# Fitting a minibinder to an Acidobacteriota FAD-binding domain protein

A surface that mixes aromatic and aliphatic side chains with charged ones poses a double problem: a binder must cover the greasy parts while finding partners for the polar groups it takes out of water. The target here, an FAD-binding FR-type domain-containing protein from Acidobacteriota, presented such a surface to an 83-residue minibinder.

Target sequence: MSDWVHIQADSAEQLMQLHHFSIVKQTAGGNVTFAITVKEFAVPPPGQRVRFYAEADKAVNQKTASVVPCGWGTSIFSALGDCVRLIRQFPYEGEERTGS

Starting binder: SDYYVMVFARPRAKGRWQFSVFLMDEDDNPLSYRVIKVKEKKALKLIRKLRKAATGEVSEFRDGSGGYIAFEVTLDDAIDILN

Structure prediction before any mutation:
């Protein structure tokens, strides 16, 4: 099915297809946009069973503990879904401090 | 057990590391997920323990945006190492 994966012939190479997504999270202070990149590996790196890794462009909880949303899976949707789930679970705290 | 744990350790800014921990089923579906952030000294200690506990080849991937180290460990070892 995915013929491009056969282009990687050298074990020293790591060919990837990049899938780009954007999700807007509406907050009381306005909209926050997360850019998410899902890397699809032609051949998973040694010791890695899953071919898809998703990561957002910024952290969600700036005040307490900076967490950059990410996800892993056997499909774009699984990896993306995990990343979006993390975006949903943590409130976006922004970069402003309120004094604590 | 039919479950295993994947741990993805990724360096972040200011010497911090992000560990993404996935409980996986036998069909390689992530069942649950949590994130741990630690300073570099503790992160290197955890990485050393995870390398020793790894049930397979440890994966190290790098690209222009950084990279990660991936470990497959048993559930019991993940609990012991990561608490």
């Amino acid at each position: 099915m995915s013929d491009w994966v056969h282009i990687q012939a050298d074990s020293a190479e790591q060919l990837m297809q990049l899938h780009h997504f954007s999700i807007v999270k509406q907050t009381a202070g306005g909209n926050v946009t997360f850019a998410i990149t899902v890397k699809e590996f032609a051949v998973p790196p040694p010791g890695q069973r899953v071919r898809f890794y998703a990561e957002a462009d910024k952290a969600v909880n700036q005040k307490t503990a900076s967490v950059v949303p990410c996800g892993w899976g056997t499909s774009i949707f699984s990896a993306l879904g995990d990343c979006v789930r993390l975006i949903r679970q943590f409130p976006y705290e922004g970069e402003e401090r309120t004094g604590s | 057990s039919d479950y295993y744990v994947m741990v993805f350790a990724r360096p972040r800014a200011k010497g911090r590391w992000q560990f993404s921990v996935f409980l996986m089923d036998e069909d390689d579906n992530p069942l649950s997920y949590r994130v741990i952030k630690v300073k570099e000294k503790k992160a290197l200690k955890l990485i050393r323990k995870l390398r020793k506990a790894a049930t397979g080849e440890v994966s190290e991937f790098r690209d222009g945006s950084g990279g990660y180290i991936a470990f497959e460990v048993t559930l019991d070892d993940a609990i012991d190492i990561l608490n």

Every structure and binding effect described here was computed, not measured. Each mutant was built on and compared with the best design so far, called the template. The first template, the starting binder, could not be placed reliably on the target.

## 1. Positions 4 and 22

With arginine in place of binder Tyr4 and tryptophan in place of Phe22, predicted affinity declined. The changes added a charge to the first strand and a larger ring to the second. Neither mutant nor template had a dependable pose, so contacts could not explain the result.

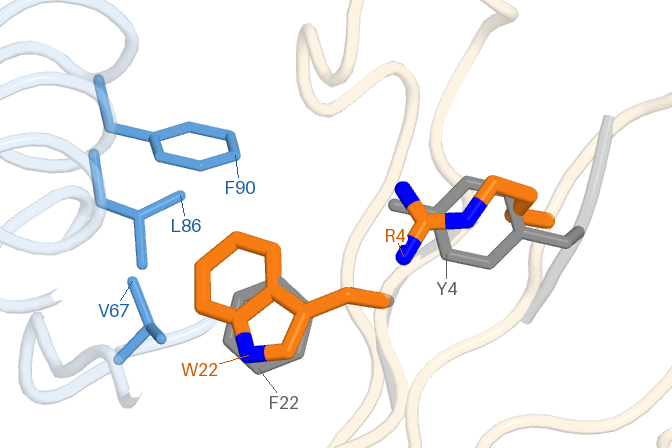
Arginine in place of Tyr4 and tryptophan in place of Phe22, with the old binder laid onto the new pose, old side chains gray, new ones orange, and target Val67, Leu86 and Phe90 blue. Here and below, any dashes link polar atoms that lie close in one sampled model; only those that persist from model to model count as bonds in the text.

## 2. Positions 10 and 59

Tyrosine in place of Arg10 and valine in place of Ser59 may have made the binder less potent, according to the prediction. The first strand lost a charge and the fourth a hydroxyl, but the docking remained too uncertain to interpret.

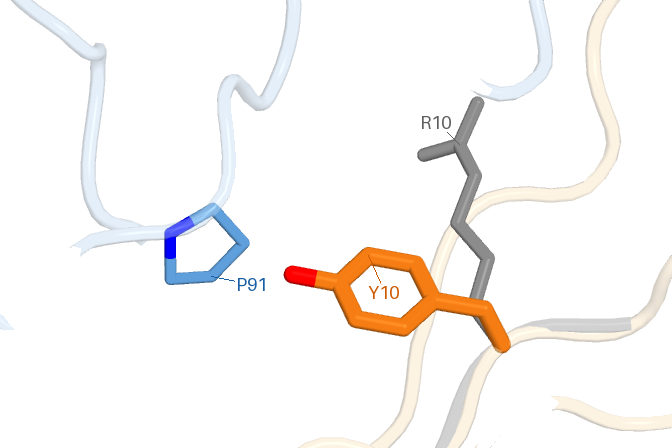
Tyrosine in place of Arg10 near target Pro91, with the old binder laid onto the new pose.

## 3. Position 20

Phenylalanine in place of Ser20 gave a binder computed as likely looser than the template. The added ring on the second strand produced no credible complex, leaving the cause unknown.

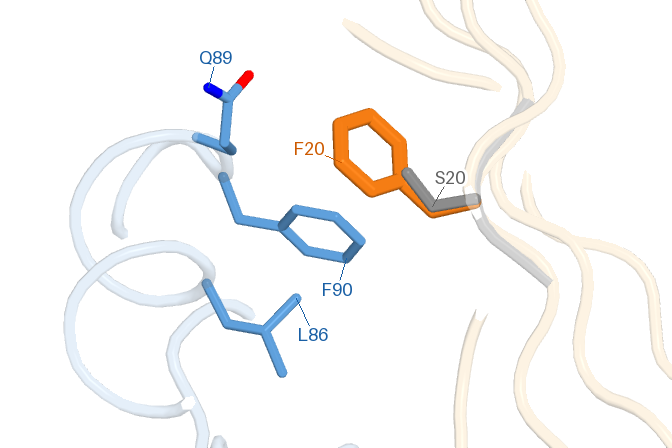
Phenylalanine in place of Ser20 near target Leu86, Gln89 and Phe90, with the old binder laid onto the new pose.

## 4. Positions 8 and 30

With lysine in place of both Phe8 and Pro30, modelled binding probably deteriorated. One new charge sat on the first strand and the other in a loop. No trustworthy pose emerged, neither change could be blamed alone, and the starting binder remained the template.

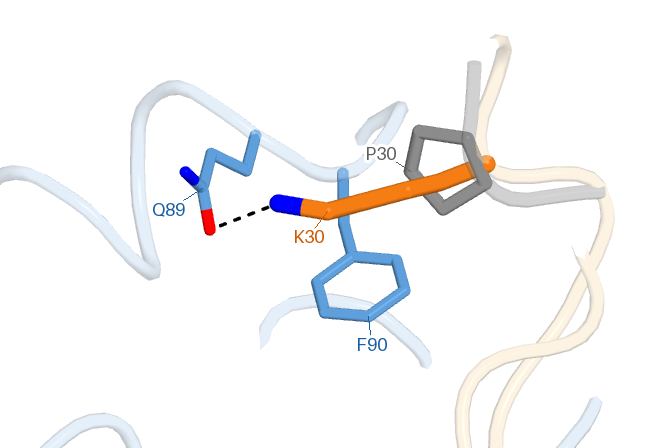
Lysine in place of Pro30 near target Gln89 and Phe90, with the old binder laid onto the new pose.

## 5. Positions 10 and 30

The mutant with glutamine in place of Arg10 and lysine in place of Pro30 was predicted to gain a great deal of affinity. A well-defined complex appeared, in which binder Gln10 hydrogen-bonded to Tyr53 and Glu55 on a target strand.

Binder Lys30 formed a salt bridge with Asp82 on a target helix and hydrogen-bonded to the Ser78 side chain and the backbone of Trp72 and Ser78. This cluster of acceptors seemed to suit an ammonium group, despite the nearby positive charge of target Arg85. The credit could not be divided between the changes, and both entered the template.

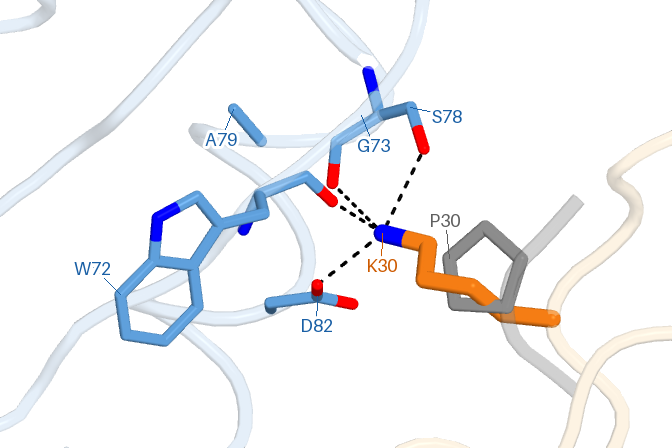
Lysine in place of Pro30, with target Trp72, Ser78 and Asp82.

## 6. Positions 61 and 68

With methionine in place of Phe61 and threonine in place of Tyr68, predicted affinity fell sharply. Phe61, on the binder's fourth strand, had rested against target Gln14, Met16 and Phe41. Methionine kept Phe41 but otherwise met Pro45, Gln48 and Trp72.

On the fifth strand, Tyr68 had both packed against target Gln48 and hydrogen-bonded to it, whereas the short threonine only grazed Trp72. Losing either ring, or both, could have caused the drop.

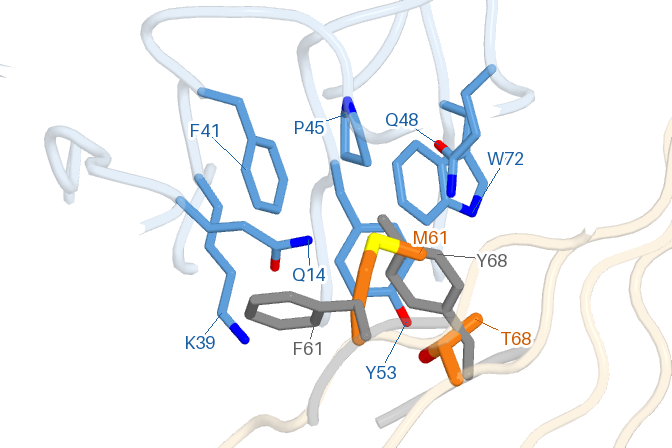
Methionine in place of Phe61 and threonine in place of Tyr68, with target Gln14, Phe41, Pro45, Gln48 and Trp72.

## 7. Positions 12 and 61

For the mutant with glutamine in place of Arg12 and tyrosine in place of Phe61, computed affinity declined steeply. Arg12, on the first strand, had paired with target Glu55 and lain against Val68, and a neutral amide could not reproduce that salt bridge. The pose became unreliable, obscuring the tyrosine's part.

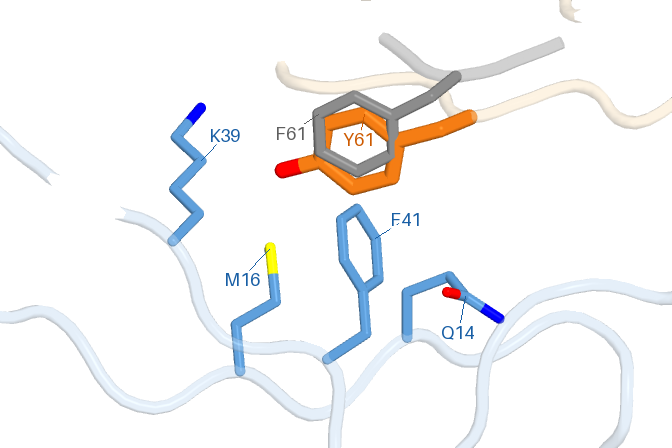
Tyrosine in place of Phe61, with target Gln14, Met16, Lys39 and Phe41.

## 8. Position 12

Isoleucine in place of Arg12 may have rendered the binder far less potent, as modelled. This change alone left the docking uncertain. Isoleucine might have suited target Val68 but offered nothing to Glu55. Together with the glutamine mutant, it suggested that the position needed arginine's charge and reach.

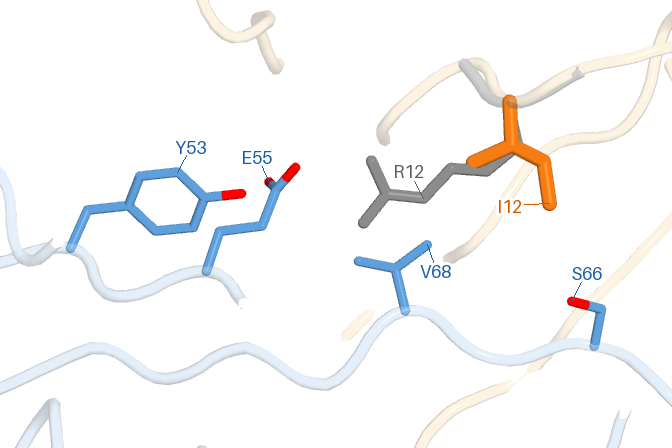
Isoleucine in place of Arg12, laid onto the template's pose, with target Tyr53, Glu55 and Val68.

## 9. Position 61

Tyrosine in place of Phe61, now alone, gave a binder predicted to be looser than the template. The ring still met target Gln14, Met16 and Phe41, so the contacts did not explain the loss. One possibility was the cost of partly burying a hydroxyl without a hydrogen-bond partner.

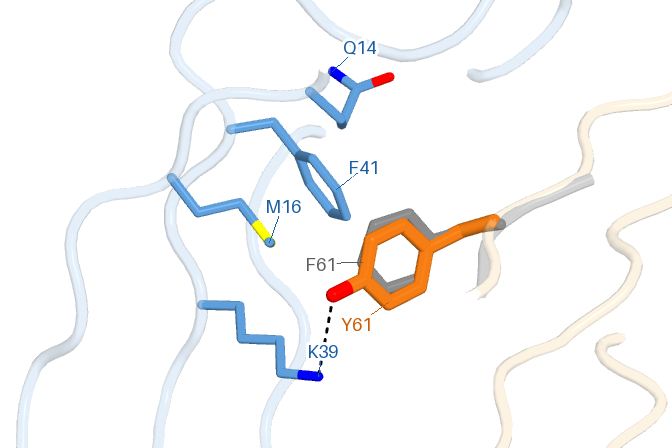
Tyrosine in place of Phe61 beside target Gln14, Met16, Lys39 and Phe41.

## 10. Positions 4 and 33

With glutamine in place of Tyr4 and tryptophan in place of Tyr33, modelled binding probably persisted about unchanged. Tyr4 had leaned on target Arg49, which glutamine hardly reached. On the third strand, Tyr33 had hydrogen-bonded to the backbone of target Cys70 and covered Asp82 and Leu86. Tryptophan kept that packing, added Arg85 and bonded to Asp82 instead of Cys70.

Elsewhere, binder Phe8 gained contact with target Gln48, while Lys30 lost its packing against Asp82 and its bond to the Ser78 backbone. Gains and losses may have cancelled, and neither change was kept.

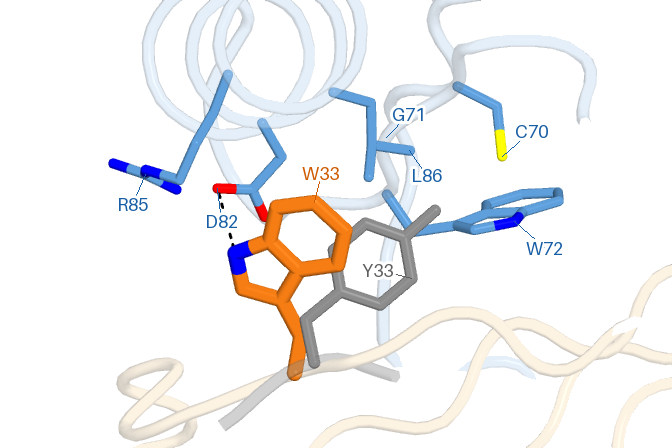
Tryptophan in place of Tyr33, with target Cys70, Asp82, Arg85 and Leu86.

## 11. Position 8

The mutant with aspartate in place of Phe8 was predicted to lose much of its affinity. The phenyl ring had lain against target Trp72, and without it no dependable pose remained. A carboxylate is costly to strip of water and probably made a poor neighbour for the indole. Lysine here, in mutant 4, had also accompanied a decline.

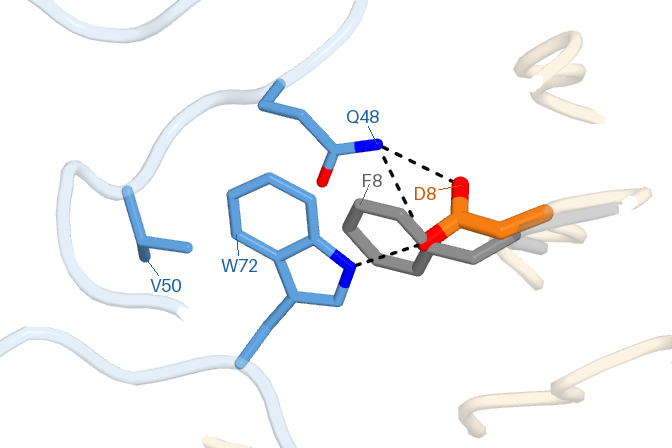
Aspartate in place of Phe8, with target Gln48, Val50 and Trp72.

## 12. Position 30

With methionine in place of Lys30, computed affinity fell a long way. Methionine still touched target Asp82, but the salt bridge and the hydrogen bonds to Trp72 and Ser78 vanished. Because the two side chains are similar in length, the comparison pointed to lysine's charged tip as the important feature.

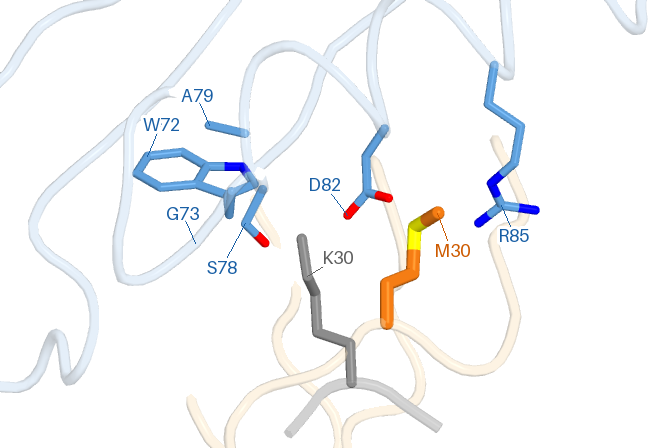
Methionine in place of Lys30, with target Trp72, Ser78, Asp82 and Arg85.

## 13. Position 33

For the mutant with serine in place of Tyr33, predicted affinity improved. Serine gave up the bond to target Cys70 and the packing against Asp82 and Leu86, and merely brushed Arg85. Lost contacts could not explain a gain, though a small residue may have fitted more easily beside the target helix. Ser33 joined the template.

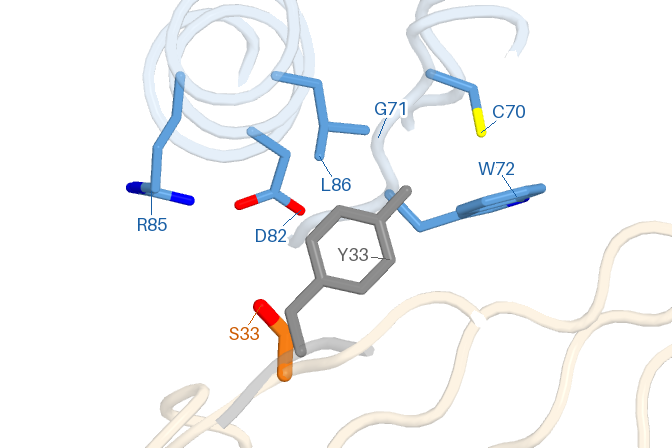
Serine in place of Tyr33, with target Cys70, Asp82, Arg85 and Leu86.

## 14. Position 22

Leucine in place of Phe22 may have made the binder more potent, by the prediction. Phenylalanine had contacted target Trp72, while leucine reached Val50 as well. Binder Phe8 also gained Val50, and Ser20 lost Trp72. Binder Gln10 moved a hydrogen bond from target Glu55 to Trp72 and its packing from Trp72 to Tyr53.

The smaller, branched side chain apparently let the hydrophobic surfaces settle together better. Leu22 was carried forward.

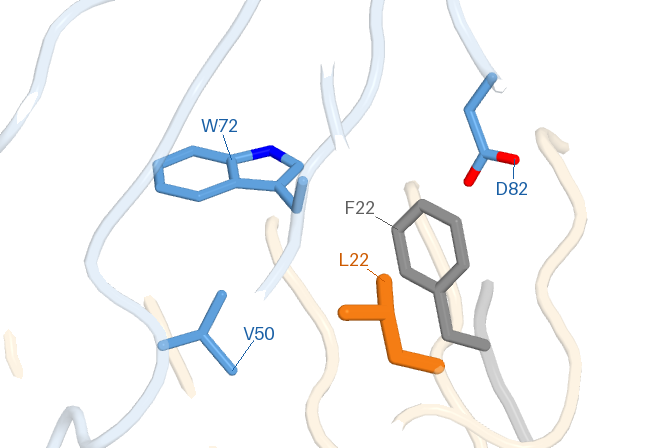
Leucine in place of Phe22, with target Val50, Trp72 and Asp82.

## 15. Position 28

Glutamate in place of Asp28 left the binder likely on par with the template in computed affinity. Both acids formed a salt bridge from this loop to target Arg49. The longer one also lay against the arginine, to no evident benefit, so Asp28 stayed.

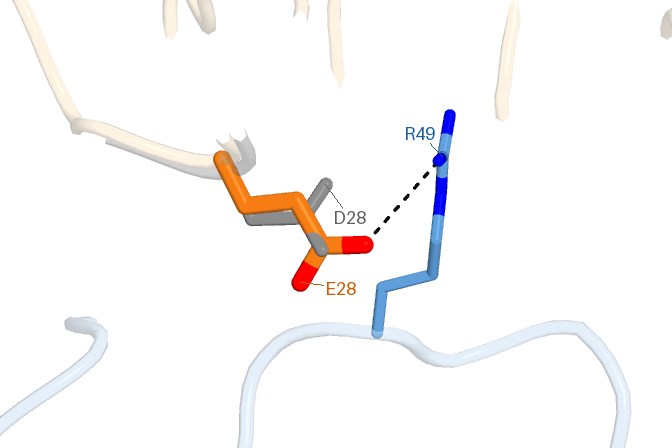
Glutamate in place of Asp28, with target Arg49.

## 16. Position 57

With histidine in place of Glu57, modelled binding probably stayed about the same. Either loop residue rested on target Pro46, suggesting that this contact did not depend on a negative charge. The template kept Glu57.

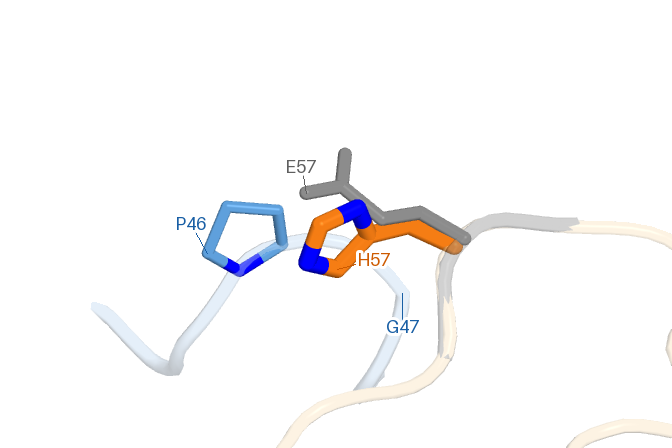
Histidine in place of Glu57, with target Pro46 and Gly47.

## What the predictions favored

The best design was mutant 14, predicted to bind far better than the start and with a confidently modelled interface. It carried glutamine in place of Arg10, leucine in place of Phe22, lysine in place of Pro30 and serine in place of Tyr33.

Final binder: SDYYVMVFAQPRAKGRWQFSVLLMDEDDNKLSSRVIKVKEKKALKLIRKLRKAATGEVSEFRDGSGGYIAFEVTLDDAIDILN

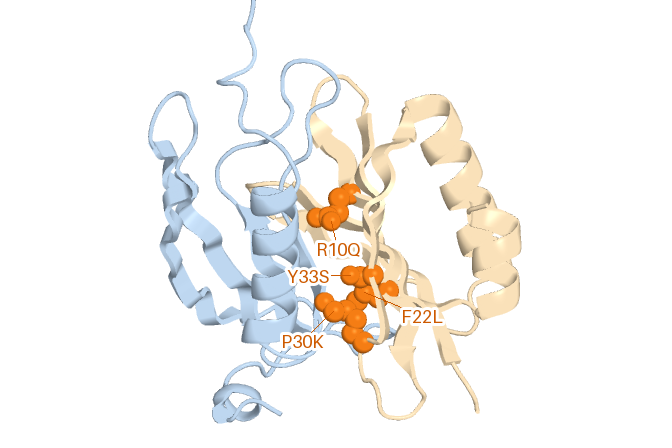
The final complex, with the target pale blue, the binder pale orange and side chains that differ from the start as orange spheres.

The predictions favored two long, positively charged anchors on the binder: Lys30 for target Asp82 and its neighbouring hydrogen-bond acceptors, and Arg12 for target Glu55. Binder Gln10 added hydrogen bonds to target Tyr53 and Trp72, although it was never tested alone.

Hydrophobic contact came from binder Phe8 and Leu22 over target Val50 and Trp72, and from binder Phe61 and Tyr68 around target Phe41. At position 33 serine was preferred to tyrosine, and in the final model it hydrogen-bonded to target Asp82. Position 28 accepted either acid opposite target Arg49, and position 57 took glutamate or histidine.

The predictions argued against neutralizing either anchor, putting a charge at position 8, adding a hydroxyl to Phe61, or removing the rings at positions 61 and 68 together.